A binder for this site on a bacterial glucose/sorbosone dehydrogenase domain-containing protein has to cover strands rich in hydrophobic side chains while accommodating the charged residues and backbone groups of the loops around them. Burying nonpolar surface is generally favorable, but a polar group that loses its water needs a new partner.

Target sequence: MLAKQNAPDESIVGSVAYSFGIAPRITGFIFLTNMGKLYKLENKNPRTLGEKIEPAGQIADKNNFITFTRTTYGDDISQFFIAVTRTGEVFTSPDLNTWTAKDSVPIKK

Starting binder, a helical miniprotein of 85 residues: DNEEKLDYEKVFDAAFDLMKYLGSFTEDSVETIINTIGSSMLHDLSKSEVRKVFKSMEPRFKDNPDLYKVYKRTFKRFEKYMDNQ

This is the structural model for those sequences.
């Protein structure tokens, strides 16, 4: 997976911790690149975090992502992940697997 | 031995490996990583524990003094943020 590769137009633009479930709680850390690609390091063993970053999909085929955040509500049960592009396109996901484009960025009106 | 907490030294190591894989070892990427991983550490760890993690990473930069300077500078800014919260 971490084979040497030179991709000069791709860089990390954000990262967040994630936590799903309650006893056992599945935890990890996920990184977003400007190209919309996700890479995660997930805790797969109760005593050790996973040793390898693994690909975790792509939000959209774009090259202008600039932010990546996690928003939680109440008792940390409700959470959403948000990624935004330089042009104001917004993508959200409750689970980091399924991403929904939101078209309600307000400045167009 | 809290198995629900992330091993943040490994998280930092993974972030730096990813930057190496992407070929994009930049000051902005290092600052992004410190700020975002640091914020996540504050959810799990005390301020003292956060400082210990950041200090434990310093030897990894011995062979890259420019990156080391960025790391230390960004850590000091994050430490100020942490102390003001």

All structures and changes in binding described here come from computation, not measurement. Each round makes replacements in the working design, the best binder so far, and is compared with it.

## Round 1

L22E puts a carboxylate on the binder's first helix, where Leu22 rests against the target's Glu10 and Ser11. It is predicted to weaken binding greatly, and the starting binder remains the working design. No reliable pose emerges. Losing nonpolar contact while bringing a negative charge near target Glu10 is a likely cause.

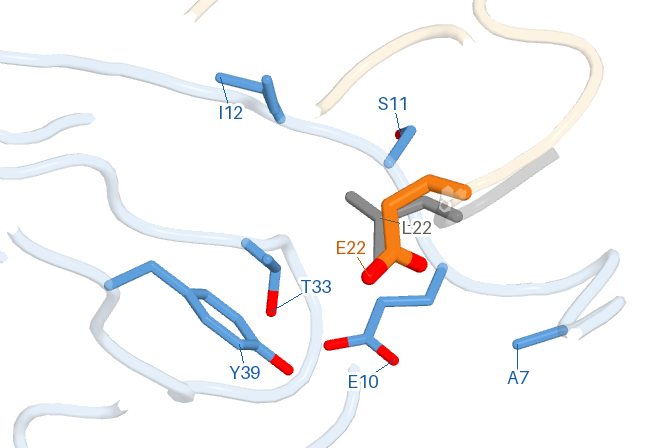
L22E laid onto the earlier pose near target Glu10, Ser11 and Ile12, with the old side chain gray, the new one orange and target residues blue. Dashes in these pictures mark polar contacts in a single prediction; the text counts only contacts that most of the models share.

## Round 2

E4D/V11F/M19A/S24G changes binder residues that all touch the target: Glu4 forms a salt bridge with Arg25, Val11 meets Phe29 and Leu41, Met19 meets Ile12, and Ser24 hydrogen-bonds to the Glu10 backbone. The variant ranks far worse and is dropped. Its placement is uncertain. Crowding by the new ring or lost contacts at the shortened side chains could be responsible.

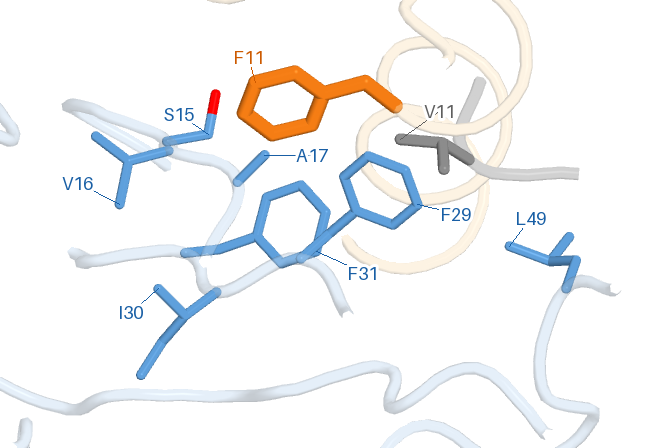
V11F with target Phe29, Phe31 and Leu49.

## Round 3

In E4Y/I33V/M57I, binder Glu4 is the partner of target Arg25, Ile33 lies against target Ile12 and Phe31, and Met57 has no steady target contact. The combination is expected to help and becomes the working design.

Tyr4 gives up the salt bridge but lies against target Arg25 and Pro46, Val33 keeps only Ile12, and binder Tyr8 gains target Phe29. An aromatic ring may suit the flat faces of arginine and proline, though no replacement can be credited individually.

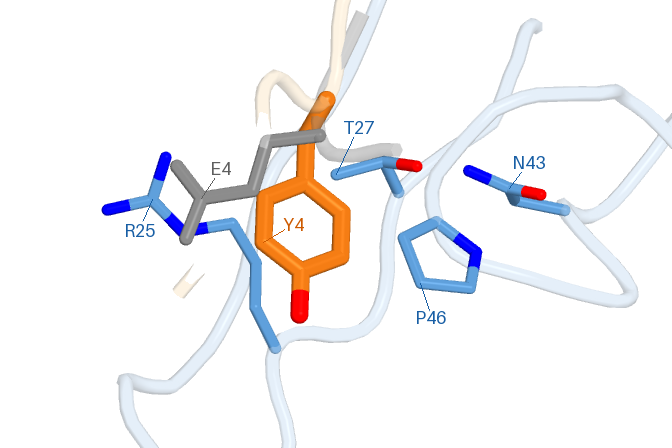
E4Y beside target Arg25 and Pro46.

## Round 4

L6A/F12L/S39D trims binder Leu6, which touches target Ala17, Gly28 and Phe29; binder Phe12 and Ser39 make no steady target contact. The set is predicted to destabilize the complex and is not kept.

Ala6 loses those contacts, and the binder shifts, bringing its first helix against target Leu49 and Glu51. Binder Ser24 loses its hydrogen bond to the target's Glu10 backbone. Which replacement costs most is unclear.

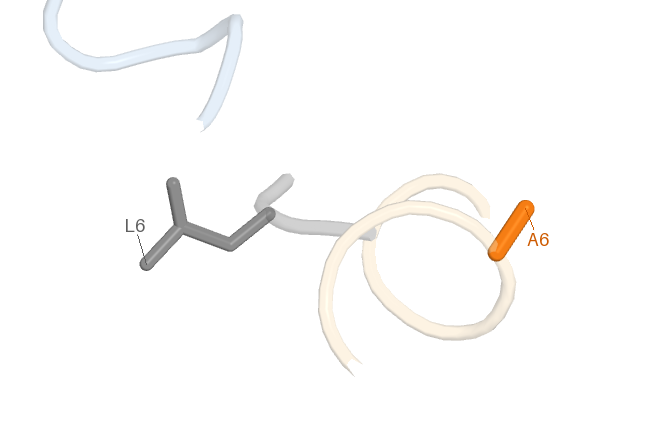
L6A, with the old binder laid onto the new pose and no target residue close enough to draw.

## Round 5

K72L replaces a lysine on the binder's fourth helix that has no steady target contact. Predicted binding is essentially unchanged, so Lys72 stays. The leucine does not engage the target either, which probably explains the indifference.

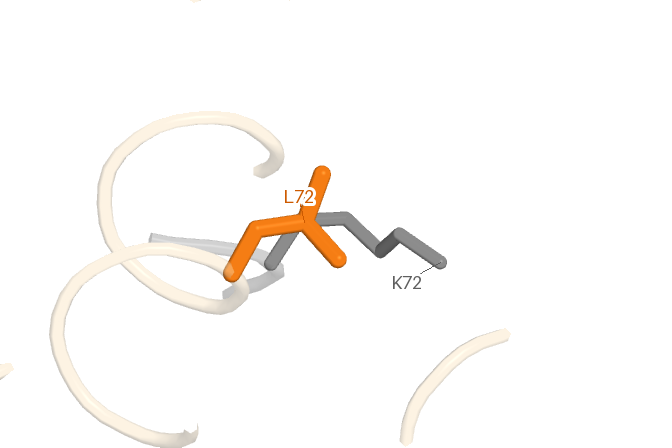
K72L, with no target residue close enough to draw.

## Round 6

Y4D/M19L/T32I/Q85N alters binder Tyr4, which lies against target Arg25 and Pro46; Met19, which grazes target Ile12; Thr32, which touches target Val13; and the noncontacting Gln85. Together they are expected to hurt badly and are discarded.

In a shifted pose, Asp4 only brushes target Pro46, while Leu19 meets Ile12 and Ile32 meets Val13 and Gly14. Losing the ring may outweigh the added nonpolar contact. Round 2 also contains Asp4, but neither round isolates it.

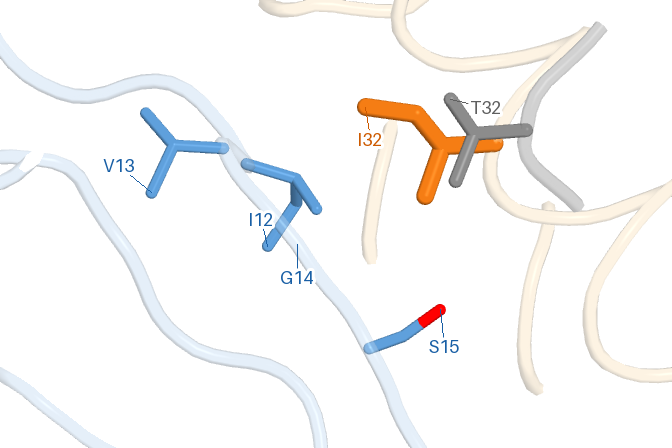
T32I near target Val13 and Gly14, with the old binder laid onto the new pose.

## Round 7

V11A/T32I/S40E/K80D changes binder Val11 and Ser40, both against target Phe29, along with Thr32, against target Val13, and Lys80, which has no steady contact. This variant ranks worse, leaving the working design as it is.

Ala11 keeps target Phe29, Ile32 spreads over Ile12, Val13 and Gly14, and Glu40 touches Ala17 and Phe29. Binder Ser24 again loses its hydrogen bond. A carboxylate beside nonpolar residues may be costly, but the contacts do not settle the cause.

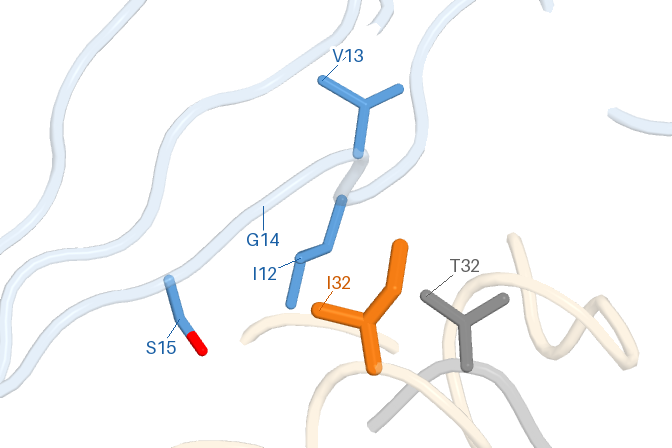
T32I beside target Ile12, Val13 and Gly14.

## Round 8

L6N puts a polar amide in place of the binder leucine touching target Ala17, Gly28 and Phe29. It ranks about the same and is not adopted.

Asn6 has no steady target contact, and the binder shifts so that its Asp7 and Tyr8 meet target Leu49, possibly compensating. Leu6 thus looks dispensable, and its loss alone may not explain round 4.

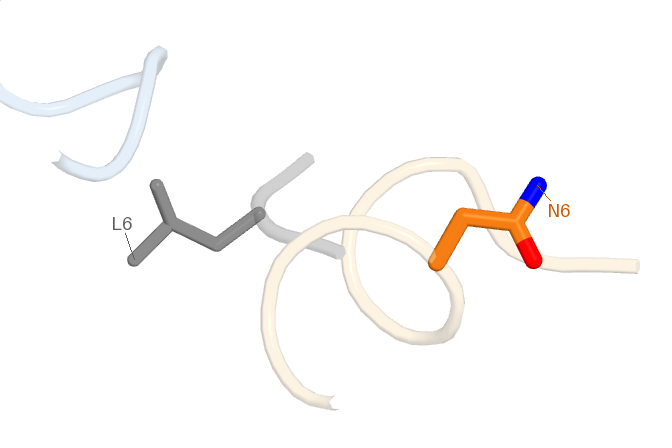
L6N, with the old binder laid onto the new pose and no target residue close enough to draw.

## Round 9

D7Q/A14R/Y21E/D44V starts from light contacts. Binder Asp7 grazes target Leu49, Ala14 touches target Leu41, Tyr21 grazes target Tyr39, and Asp44 has no steady partner. The set is predicted to strengthen binding and becomes the working design.

The pose shifts. Gln7 hydrogen-bonds to the target backbone at Arg47 and Leu49, and binder Tyr4 leaves target Arg25 to lie against Arg47 and hydrogen-bond to the Pro46 backbone. Arg14 stretches along target Leu41 and Ile53 and bonds to the Glu51 backbone. Glu21 and Val44 make no steady contact. Long side chains with hydrogen-bond donors plausibly suit this loop, though their individual contributions are not separated.

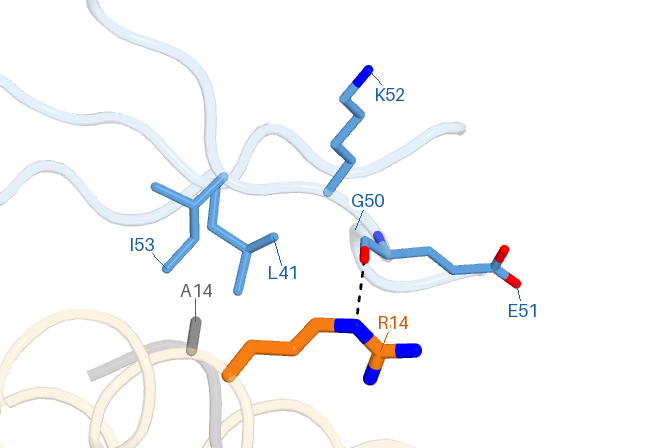
A14R with target Leu41, Glu51 and Ile53.

## Round 10

Q7M replaces the binder amide that bonds to the target backbone at Arg47 and Leu49. A large weakening of binding is predicted, and Gln7 stays.

Met7 touches target Phe29 and Leu49 but makes neither hydrogen bond, and binder Tyr4 loses its bond to Pro46. Since methionine is similar in size to glutamine, the amide probably anchors this end of the helix.

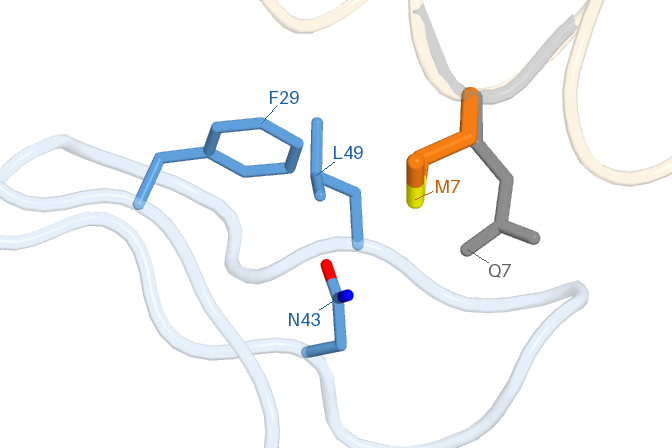
Q7M near target Phe29 and Leu49, with the old binder laid onto the new pose.

## Round 11

E3Y/Y8F/A15S/L18Q runs along the binder's first helix. Glu3 forms a salt bridge with target Arg47, Tyr8 touches target Leu49, Ala15 meets target Phe31, and Leu18 sits among target Phe31, Tyr39 and Ile53. The variant is expected to hurt severely and is set aside. It has no dependable pose. Polar groups facing the hydrophobic strands are plausible culprits, as is the lost salt bridge.

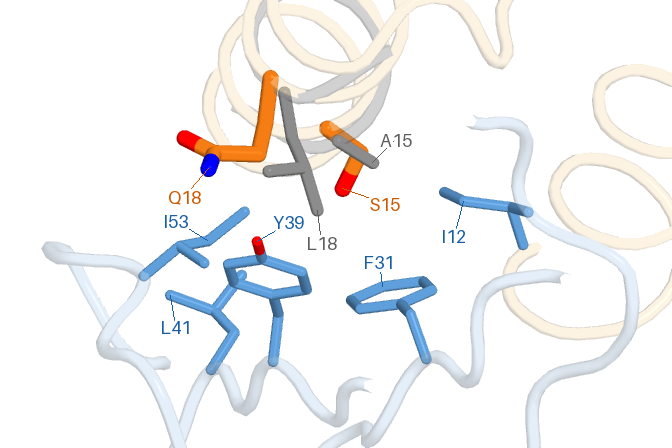
L18Q/A15S laid onto the earlier pose near target Phe31, Tyr39 and Ile53.

## Round 12

Q7L/L22F/S29M replaces binder Gln7, bonded to the target's Arg47 and Leu49 backbone; Leu22, against target Glu10 and Tyr39; and Ser29, against target Ile12. It ranks far worse and is dropped. The binder cannot be placed with confidence. Losing the amide might suffice, given round 10, and the larger Phe22 and Met29 may add crowding.

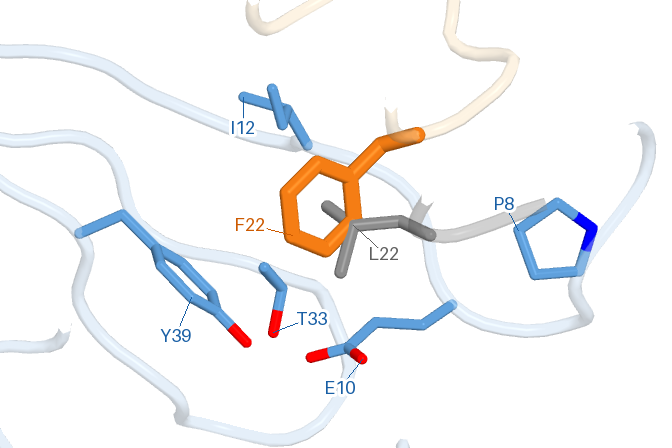
L22F near target Glu10, Ile12 and Tyr39.

## Round 13

Y8E/A15V/S24N/V33F changes binder Tyr8, against target Leu49; Ser24, against target Ser11; and Ala15 and Val33, which both meet target Phe31, with Val33 also touching Ile12. The complex is predicted to be greatly destabilized, so none is kept. With no trustworthy pose, excess bulk around target Phe31 and a charge beside Leu49 are only candidate explanations.

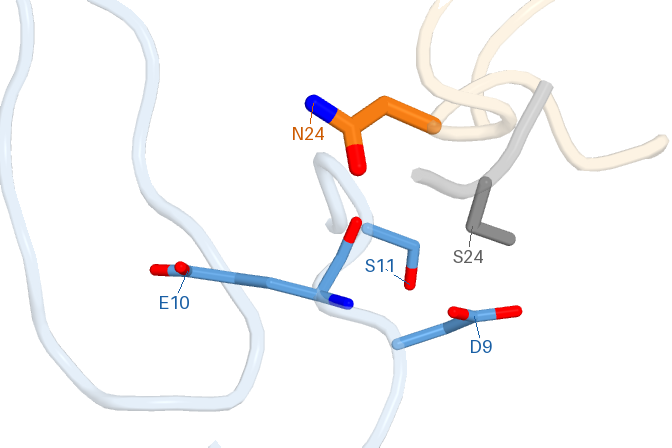
S24N laid onto the earlier pose beside target Asp9, Glu10 and Ser11.

## Round 14

L18N changes only the binder leucine among target Phe31, Tyr39 and Ile53. It is expected to hurt greatly, and Leu18 stays. No convincing pose is found. Asparagine resembles leucine in shape, but its amide would probably lose water here without gaining partners, and it favors helices less. This also makes L18Q a stronger suspect in round 11.

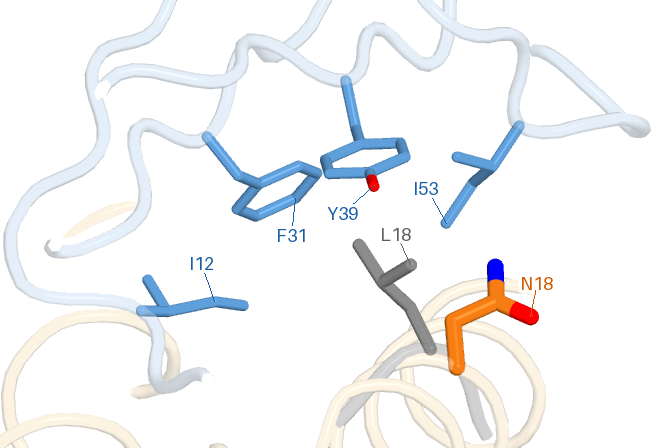
L18N laid onto the earlier pose among target Ile12, Phe31, Tyr39 and Ile53.

## Round 15

Y4H shrinks the binder ring that lies against target Arg47 and hydrogen-bonds to the Pro46 backbone. It is predicted to weaken binding and is not retained.

His4 bonds to the Arg47 backbone instead, and binder Gln7 loses its own bond to that residue. The shorter side chain may offer less surface while disturbing the glutamine's anchor.

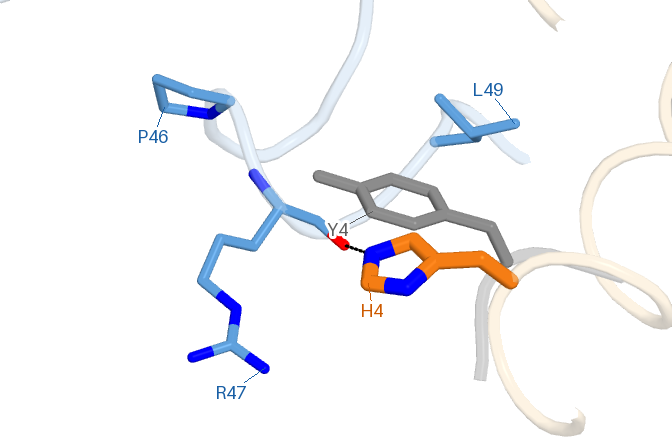
Y4H beside target Pro46, Arg47 and Leu49.

## Round 16

E3Q/Y8F/L22G/S40A alters binder Glu3, paired with target Arg47; Tyr8, against target Leu49; Leu22, against target Glu10 and Tyr39; and Ser40, against target Phe29. The variant ranks much worse and is discarded. Its pose is unresolved. Glycine removes the leucine's contact surface and tends to loosen helices, making it a likely contributor alongside the neutralized Glu3.

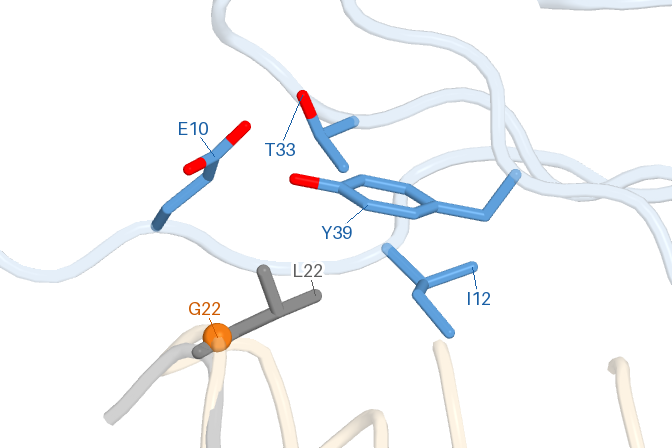
L22G laid onto the earlier pose near target Glu10 and Tyr39.

## Round 17

Q7A/L18N/L22A removes binder Gln7 from the target's Arg47 and Leu49 backbone, Leu18 from target Phe31, Tyr39 and Ile53, and Leu22 from target Glu10 and Tyr39. Predicted binding weakens sharply, and the working design stands. Again there is no reliable placement. L18N does this alone, so little can be inferred about the alanines.

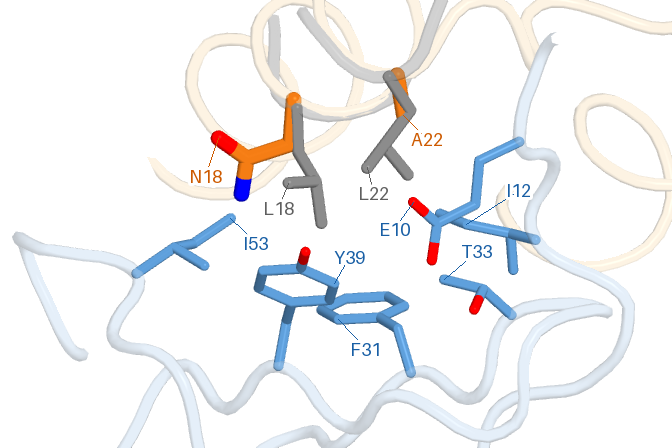
L18N/L22A laid onto the earlier pose near target Glu10, Phe31, Tyr39 and Ile53.

## Round 18

D28R reverses the charge of a residue on the binder's second helix that has no steady target contact. It is predicted to stabilize the complex and joins the working design.

Arg28 lies against target Val13 and hydrogen-bonds to the backbone of Val13 and Ile66. Binder Thr32 gains a bond to the target's Ser15 backbone, although Arg14 loses its bond to Glu51. Arginine's reach and donor groups probably let it engage carbonyls that aspartate cannot.

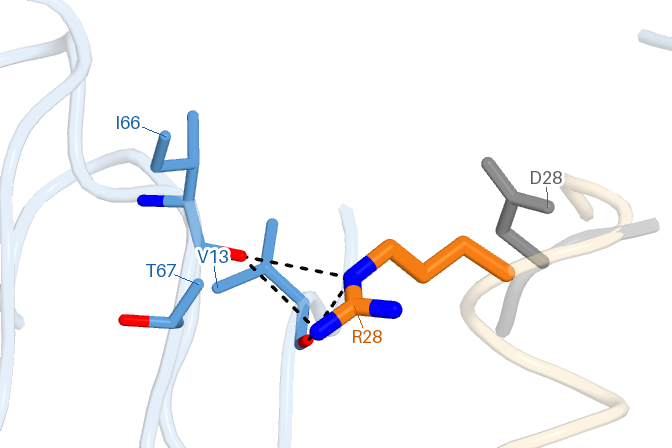
D28R with target Val13, Ile66 and Thr67.

## Round 19

L18R puts arginine in place of the binder leucine now touching target Ile12, Phe31, Tyr39 and Ile53. It ranks far worse, so Leu18 remains.

Arg18 keeps Tyr39 and Ile53 but loses Ile12 and Phe31, and binder Ala15 also parts from Phe31. As with asparagine and glutamine, a polar end group appears to suit this hydrophobic patch poorly.

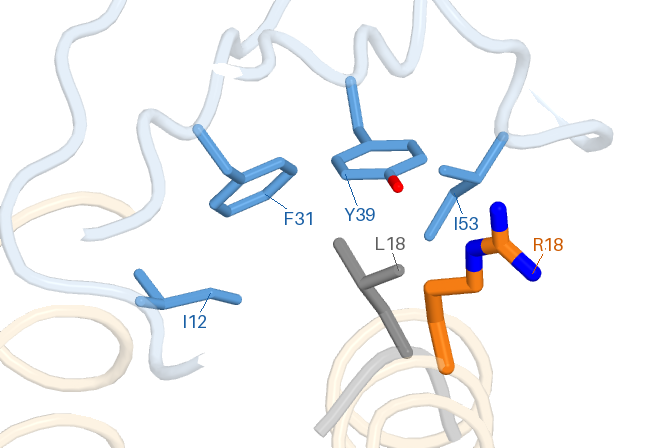
L18R among target Ile12, Phe31, Tyr39 and Ile53.

## The final design

The best design combines E4Y/I33V/M57I, D7Q/A14R/Y21E/D44V and D28R. It ranks far better than the starting binder, and its interface is predicted with confidence.

Final sequence: DNEYKLQYEKVFDRAFDLMKELGSFTERSVETVINTIGSSMLHVLSKSEVRKVFKSIEPRFKDNPDLYKVYKRTFKRFEKYMDNQ

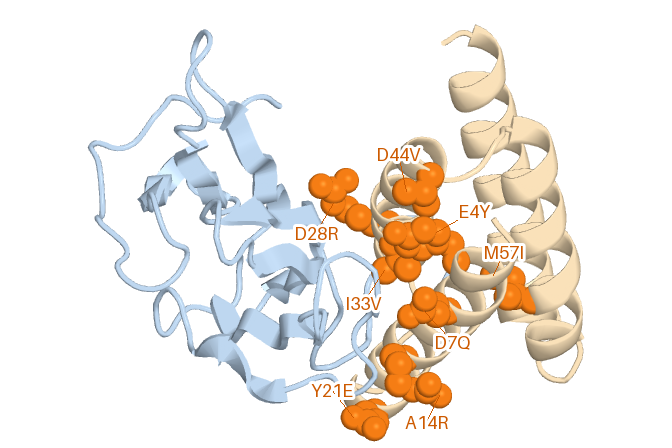
The whole final complex, with the target pale blue, the binder pale orange and side chains that differ from the start as orange spheres.

## What the target wants

The predictions favor a hydrophobic center. Binder Leu18 covers target Ile12, Phe31, Tyr39 and Ile53, with Leu22 alongside against Glu10, Ile12, Thr33 and Tyr39. Binder Val11, Ala15, Val33 and Ile37 cover target Phe29 and Phe31, though none is tested alone.

At the edges, they favor side chains that reach the target's backbone: binder Gln7 for Arg47 and Leu49, and Arg28 for Val13 and Ile66. Tyrosine is preferred to histidine at binder position 4, beside target Arg47. In the final model, binder Glu3 also pairs with Arg47, Arg14 lies along target Leu41, Glu51 and Ile53, and Thr32 and Thr36 hydrogen-bond to target Ser15.

The predictions disfavor polar or charged residues at binder position 18, glutamate at 22 and nonpolar substitutes for Gln7. Added bulk facing target Phe29 and Phe31 also looks risky, although that evidence comes only from combined replacements.